Researcher: The target is a putative thioesterase domain-containing protein from Gammaproteobacteria, with this sequence: MEMPFIQVSTAAELEATIHQLIPLSVAMGVTVASFEDDLLTLEAPLAPNINHQMSAFGGSLSALSALAGWGMVQLQIGKMHIVGNTVVGRSEAVFLRPVLKHLICRCRLPNDFAVFQQKLLTRGKSSVLLTTEMVEDGEITMTTSSQFVVRNRHHEPAA

The starting design is a 65-residue minibinder: MSPEMRRFAEFIEAEARSILENLMALGLGPTSVPAKLRSSNSPFEADVKIDPKTETIEIEVRRKQ

Here is the predicted structure of the unmutated complex.
């Protein structure tokens, strides 16, 4: 499936867009808890995401983390007034501890984000590496490092 | 392979399969997910490589030192 070109500007718009485009996000109960300029927080309840060992499924952790990184990109390019297509290229994950409570995932804007923005504006396509962290009771339970590849609608023929 | 290691490997395979299935269901595109599972309560650890393009999972299980 090919991801459409999207523009979102607020946490509420991102949440609505995720739910409209990605049925798994509804099944998981994903919400966009907050978006500050450099920090995006997504959450999901434990109950629909629990395995038989009473911890969160690895699949739910990975999906929430991918959505957090994807959402950060989409919100940032939306602030640039770009209608963009964003996909995940490569991702690495480290599972440190089981998640036993409400799922919380944060994505912080990297220091080198301006380089990504310049290339997106000048070339219509760029990529950026983003890190996410899941936290529970002040402890990191999982981390990801993921490459996101972004295309600007102006540089791609209409689908 | 010991029975304990076999049970750990089966758990890791189930988790890796859930990761592959959910990443594919997201529709955010192909991703390769090398993952490391660390548990303080297990004598084992695993490295996992998931490739949504080929729908393959590679798992390496070893005993902790």
């Amino acid at each position: 499936m090919e991801m459409p070109f999207i523009q979102v500007s607020t946490a509420a718009e991102l949440e609505a867009t995720i739910h409209q485009l990605i049925p798994l996000s509804v099944a998981m109960g994903v919400t966009v808890a907050s978006f500050e300029d450099d920090l995006l927080t997504l959450e999901a309840p434990l109950a629909p995401n629990i395995n038989h060992q009473m911890s969160a499924f690895g699949g739910s952790l990975s999906a929430l983390s991918a959505l957090a990184g994807w959402g950060m990109v989409q919100l940032q390019i939306g602030k640039m007034h770009i209608v963009g297509n964003t996909v995940v290229g490569r991702s690495e994950a480290v599972f440190l501890r089981p998640v036993l409570k409400h799922l919380i995932c944060r994505c912080r804007l990297p220091n080198d984000f301006a380089v990504f923005q310049q290339k997106l504006l000048t070339r219509g396509k760029s990529s950026v590496l983003l890190t996410t962290e899941m936290v529970e009771d002040g402890e990191i339970t999982m981390t990801t490092s993921s490459q996101f590849v972004v295309r600007n609608r102006h540089h791609e023929p209409a689908a | 392979m010991s029975p304990e290691m076999r049970r750990f490997a089966e758990f890791i395979e189930a988790e890796a399969r859930s990761i592959l299935e959910n990443l594919m269901a997201l529709g955010l595109g192909p991703t390769s997910v090398p993952a490391k599972l660390r548990s303080s309560n297990s004598p084992f650890e695993a490295d996992v490589k998931i490739d949504p393009k080929t729908e393959t999972i590679e798992i390496e299980v070893r005993r902790k030192q």

How does it sit?

Modeller: Its first helix lies across target G58, G59 and A63, and the following loop brings binder L28 against target A66, W70 and V88. Its first strand then pairs with the target's strand through backbone hydrogen bonds to S91, A93 and F95. Structures and outcomes alike are computed, not measured, so every effect on binding is a prediction.

Researcher: What happens with L23W, in the binder's first helix?

Modeller: The mutant ranks far higher than the start and becomes the incumbent. Leucine only grazes target S62, whereas tryptophan packs against target A66, V88 and S91. The large ring probably fills space between the target's helix and strand that leucine leaves open. Binder A25 and T31 also gain contacts, with target L24 and R90 respectively.

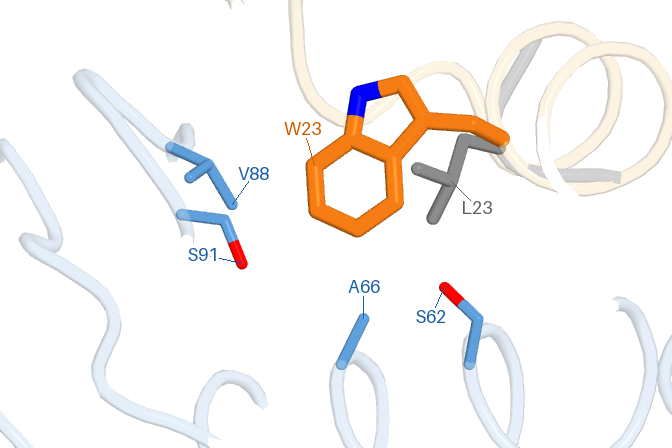
L23W beside target S62, A66, V88 and S91, with the old side chain gray, the new one orange and target residues blue. Each close-up shows one of several predicted models, with close polar atoms joined by dashes; the discussion ignores those that don't recur across predictions.

Researcher: And F11N/S18T, both in that helix?

Modeller: That pair scores far below the incumbent and is dropped. Phenylalanine rests on target Q53, while the smaller, polar asparagine finds no stable partner. Threonine keeps serine's hydrogen bond to the target G59 backbone and adds contact with target F57. Losing the ring may hurt, but this mutant cannot separate the two replacements.

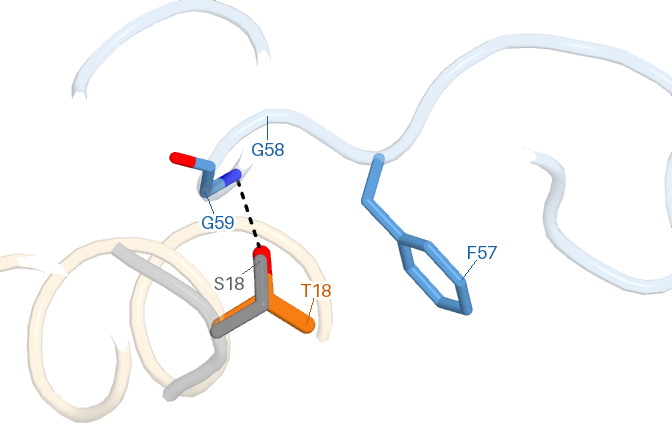
S18T with target F57, G58 and G59.

Researcher: How about A25L/T31E, in the helix and the loop after it?

Modeller: It ranks far lower, and neither replacement is kept. In the incumbent, binder A25 touches target L24, and binder T31 packs on target V88 and R90 and hydrogen-bonds to the backbone of G89 and R90. The mutant cannot be placed reliably on the target, so there are no new contacts to explain the fall.

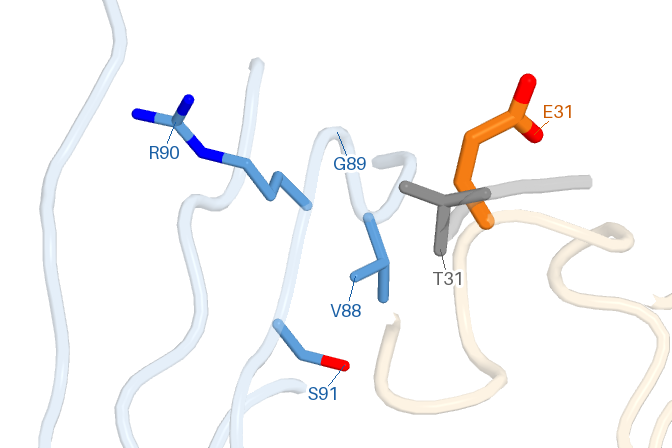
T31E with target V88, G89, R90 and S91.

Researcher: What does F11A do by itself?

Modeller: It scores below the incumbent, so phenylalanine stays. Alanine loses the packing on target Q53, as asparagine does. Binder A35 and K36 also lose contacts along the target's strand, although binder S40 gains a backbone bond to target L96. The two substitutions at position 11 suggest that it takes a large side chain to reach this edge of the site.

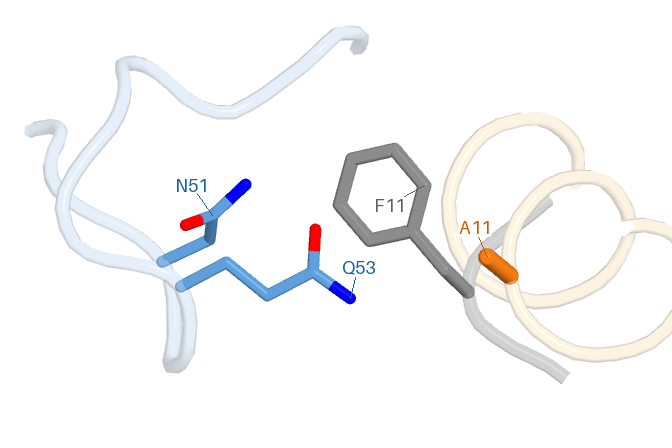
F11A with target N51 and Q53.

Researcher: What about N22D/S32T, in the helix and the first strand?

Modeller: The mutant ranks far lower and is set aside. Aspartate packs on target L24 and G59 as asparagine does, but its hydrogen bond goes to the backbone of target S60 instead of G59. Serine and threonine at 32 both just brush target R90 and S91. A charge in the tightly packed spot at 22 could be costly, though that replacement is not isolated.

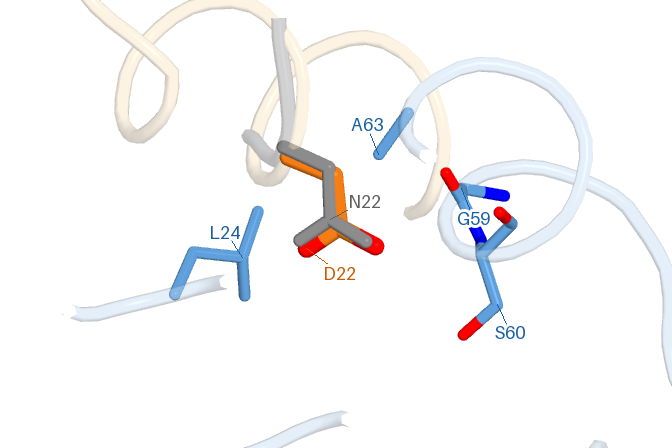
N22D with target L24, G59, S60 and A63.

Researcher: How does P34I fare, in the binder's strand?

Modeller: It ranks higher and is carried forward with W23. Both residues pack on target E92 and make a backbone bond to target A93, but isoleucine adds one to target S91. Proline has no amide hydrogen to donate, so replacing it plausibly completes the pairing, and a beta-branched residue suits a strand. Binder K36 also gains a salt bridge to target E92, and binder T31 trades its contacts with target R90 for backbone pairing with G89.

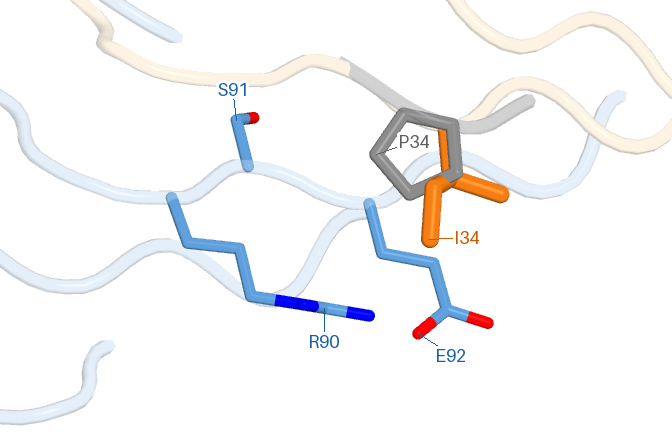
P34I with target R90, S91 and E92.

Researcher: And T31D, in the loop leading into that strand?

Modeller: This mutant scores above the incumbent and replaces it. Aspartate keeps threonine's backbone bond to target G89 and also packs against that residue, while binder S32 gains its own backbone bond there. The loop may simply settle better against the strand. Target R90 is close enough to suggest a charge attraction, but no salt bridge appears.

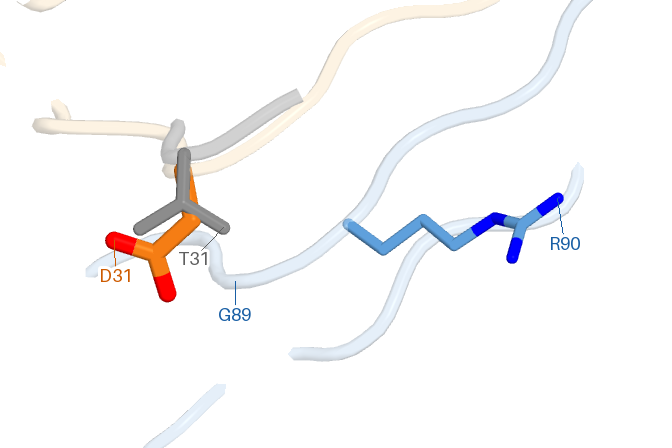
T31D with target G89 and R90.

Researcher: What comes of K36R, further along the strand?

Modeller: It ranks lower, so lysine remains. Arginine keeps the backbone bonds to target A93 and F95 and the packing on V94, but loses lysine's packing and salt bridge with target E92. The same charge on a different side chain does not guarantee the same contacts. Whether those losses cause the drop is uncertain.

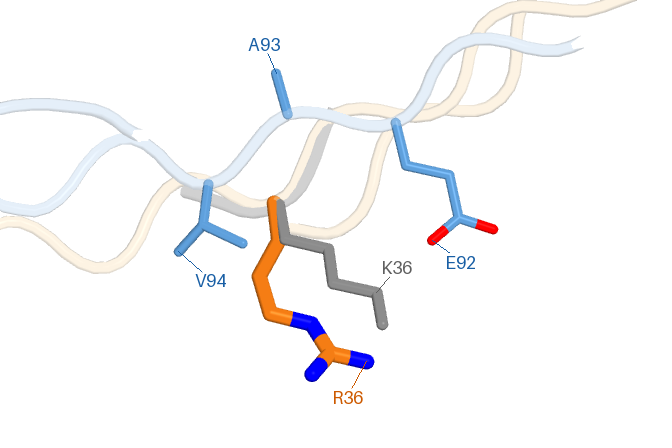
K36R with target E92, A93 and V94.

Researcher: What about L37W/S39L, at the strand's end and in the next loop?

Modeller: Together they score above the incumbent, and both are kept. Tryptophan packs on target F95, as leucine does. Serine at 39 hardly reaches target F95 and L96, whereas leucine lies against L96 and R97. Binder I19 also gains contact with target G59 and S62. More nonpolar surface at this end probably helps, but the credit belongs to the pair.

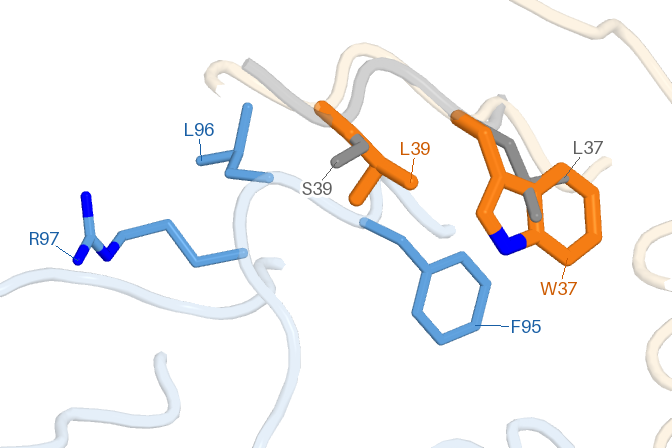
S39L and L37W with target F95, L96 and R97.

Researcher: And L39F, at that same loop position?

Modeller: It ranks about level with the incumbent, and leucine stays. Phenylalanine adds target F95 and P98 to leucine's contacts with L96 and R97, but binder S40 loses its backbone bond to target L96. The gain and loss may cancel, so touching more residues is not necessarily an improvement.

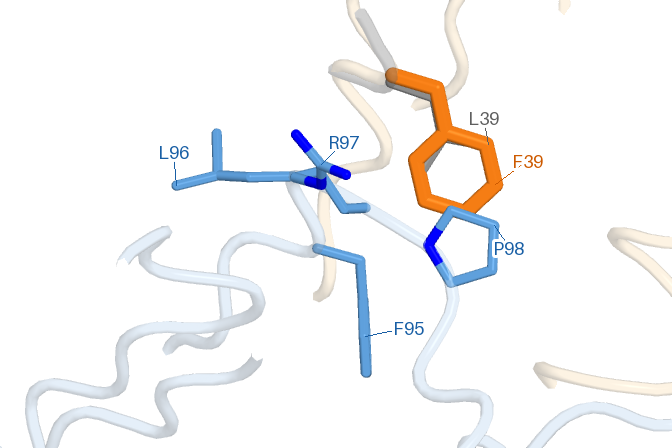
L39F with target F95, L96, R97 and P98.

Researcher: Back in the helix, what does A25G do?

Modeller: The ranking hardly moves, and alanine is retained. Its methyl group packs on target L24, while glycine only skims target I22 and L24. Binder L28 also loses its packing on target V88. Those contacts appear to contribute little.

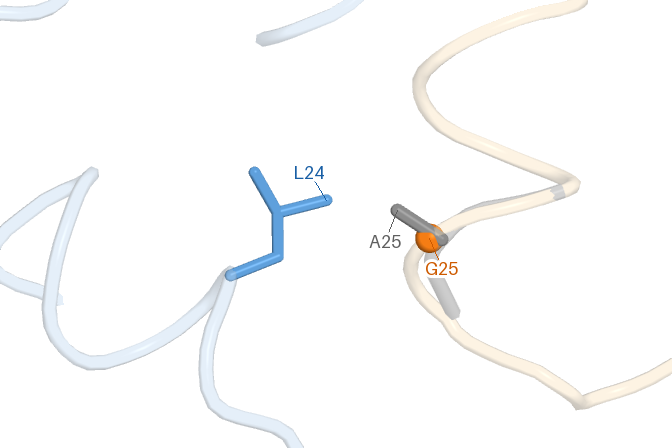
A25G with target L24.

Researcher: How about I19T, in the middle of the helix?

Modeller: It scores about the same and is not adopted. Isoleucine packs on target G58, G59, S62 and F95. The smaller, more polar threonine is only lightly in touch with G58, G59 and S62. The contacts do not explain why so much packing can go at no evident cost.

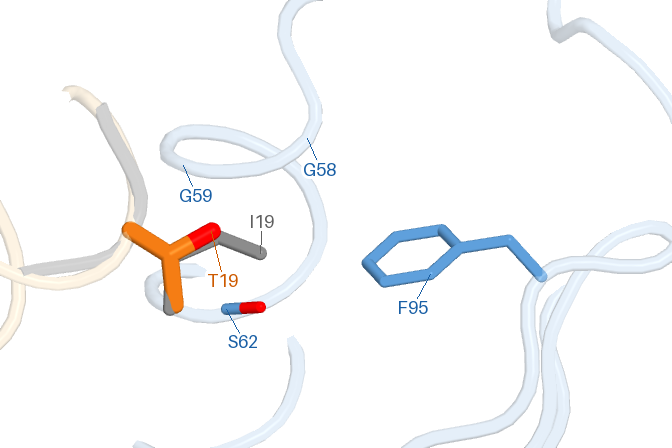
I19T with target G58, G59, S62 and F95.

Researcher: What happens with K36I?

Modeller: This mutant ranks alongside the incumbent, which keeps its lysine. Isoleucine gives up the salt bridge to target E92, packs on target V94 and preserves the backbone bonds to A93 and F95. The salt bridge therefore looks dispensable here, and its loss alone is a poor explanation for the arginine result. Isoleucine's preference for strands may compensate.

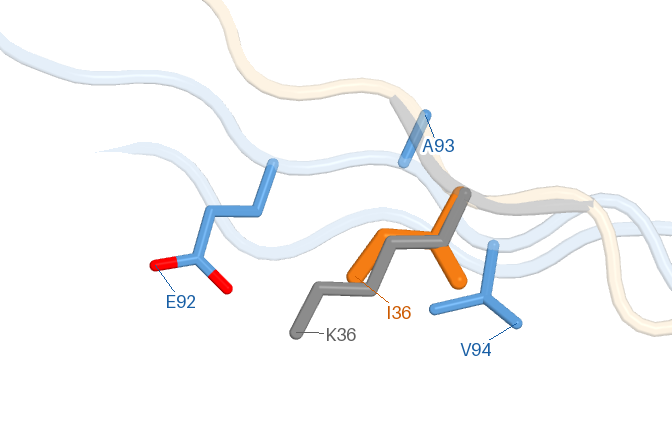
K36I with target E92, A93 and V94.

Researcher: And L26I, at the end of the helix?

Modeller: There is no real change in rank, so leucine stays. It packs on target L24, A63 and L67, whereas isoleucine keeps A63 and otherwise shifts to target I22. Binder L28 gains contact with target A66, and binder I19 loses its contact with target G59. This nonpolar patch seems to accept either shape.

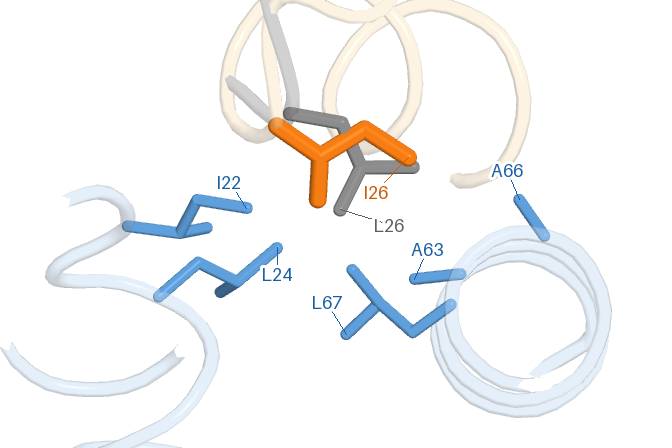
L26I with target I22, L24, A63, A66 and L67.

Researcher: What about G27A/R38Y, in the loops on either side of the strand?

Modeller: The pair scores far below the incumbent and is discarded. Binder G27 is only loosely near target M1 and M3, while binder R38 packs on target V94 and makes a backbone bond to F95. The mutant has no trustworthy predicted placement. Glycine may allow a turn that alanine strains, or tyrosine may disturb the strand's end, but neither is tested alone.

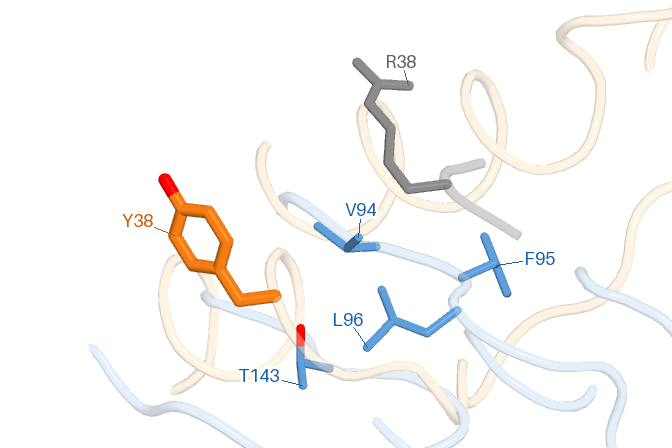
R38Y laid onto the earlier design's pose, with target V94, F95, L96 and T143.

Researcher: How does D31E fare?

Modeller: It ranks about even, and aspartate remains. Glutamate keeps the backbone bond to target G89 and packs against it, so either acid seems to fit. That points toward A25L as the problem in A25L/T31E, although the surrounding sequence differs between the two mutants.

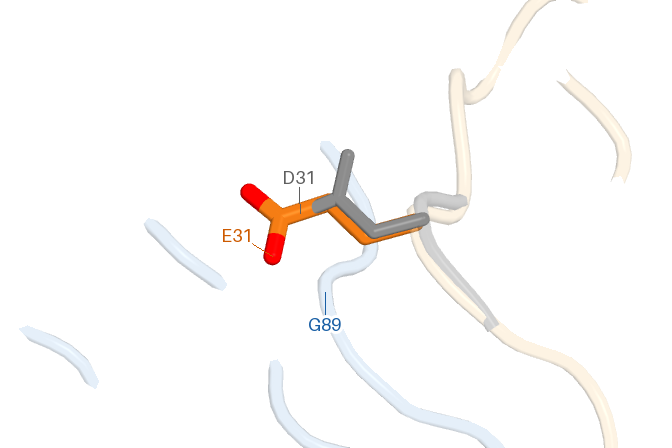
D31E with target G89.

Researcher: Which design comes out best overall?

Modeller: The one carrying L23W/T31D/P34I/L37W/S39L, which ranks far higher than the start and has a confidently predicted interface. Its sequence is: MSPEMRRFAEFIEAEARSILENWMALGLGPDSVIAKWRLSNSPFEADVKIDPKTETIEIEVRRKQ

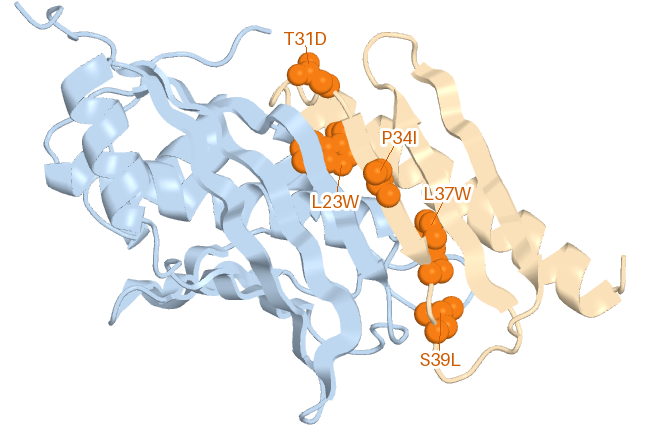
The whole final complex, with the target pale blue, the binder pale orange and side chains that differ from the start as orange spheres.

Researcher: What does this target want from a binder?

Modeller: The predictions favor a binder that pairs its backbone with the target from V88 to L96 and lays a helix over target G58 to L67. In the helix, they favor a large aromatic at 23, against target A66, V88 and S91, and phenylalanine at 11, against target Q53. Binder E15, S18 and N22 supply hydrogen bonds to the backbone of target G58 and G59, while nonpolar residues at 26 and 28 cover target A63, L67 and W70.

Along the paired stretch, they favor an acidic residue at binder 31, a strand-forming residue with a free amide hydrogen at 34, and bulky nonpolar side chains at 37 and 39, near target F95 to R97. Binder positions 19, 25, 26 and 36 tolerate some replacements without gaining from them.

They disfavor shrinking binder F11, proline at 34 and arginine at 36. Leucine at 25, aspartate at 22, alanine at 27 and tyrosine at 38 also deserve caution, though each fares badly only as part of a pair, so its own share is unknown.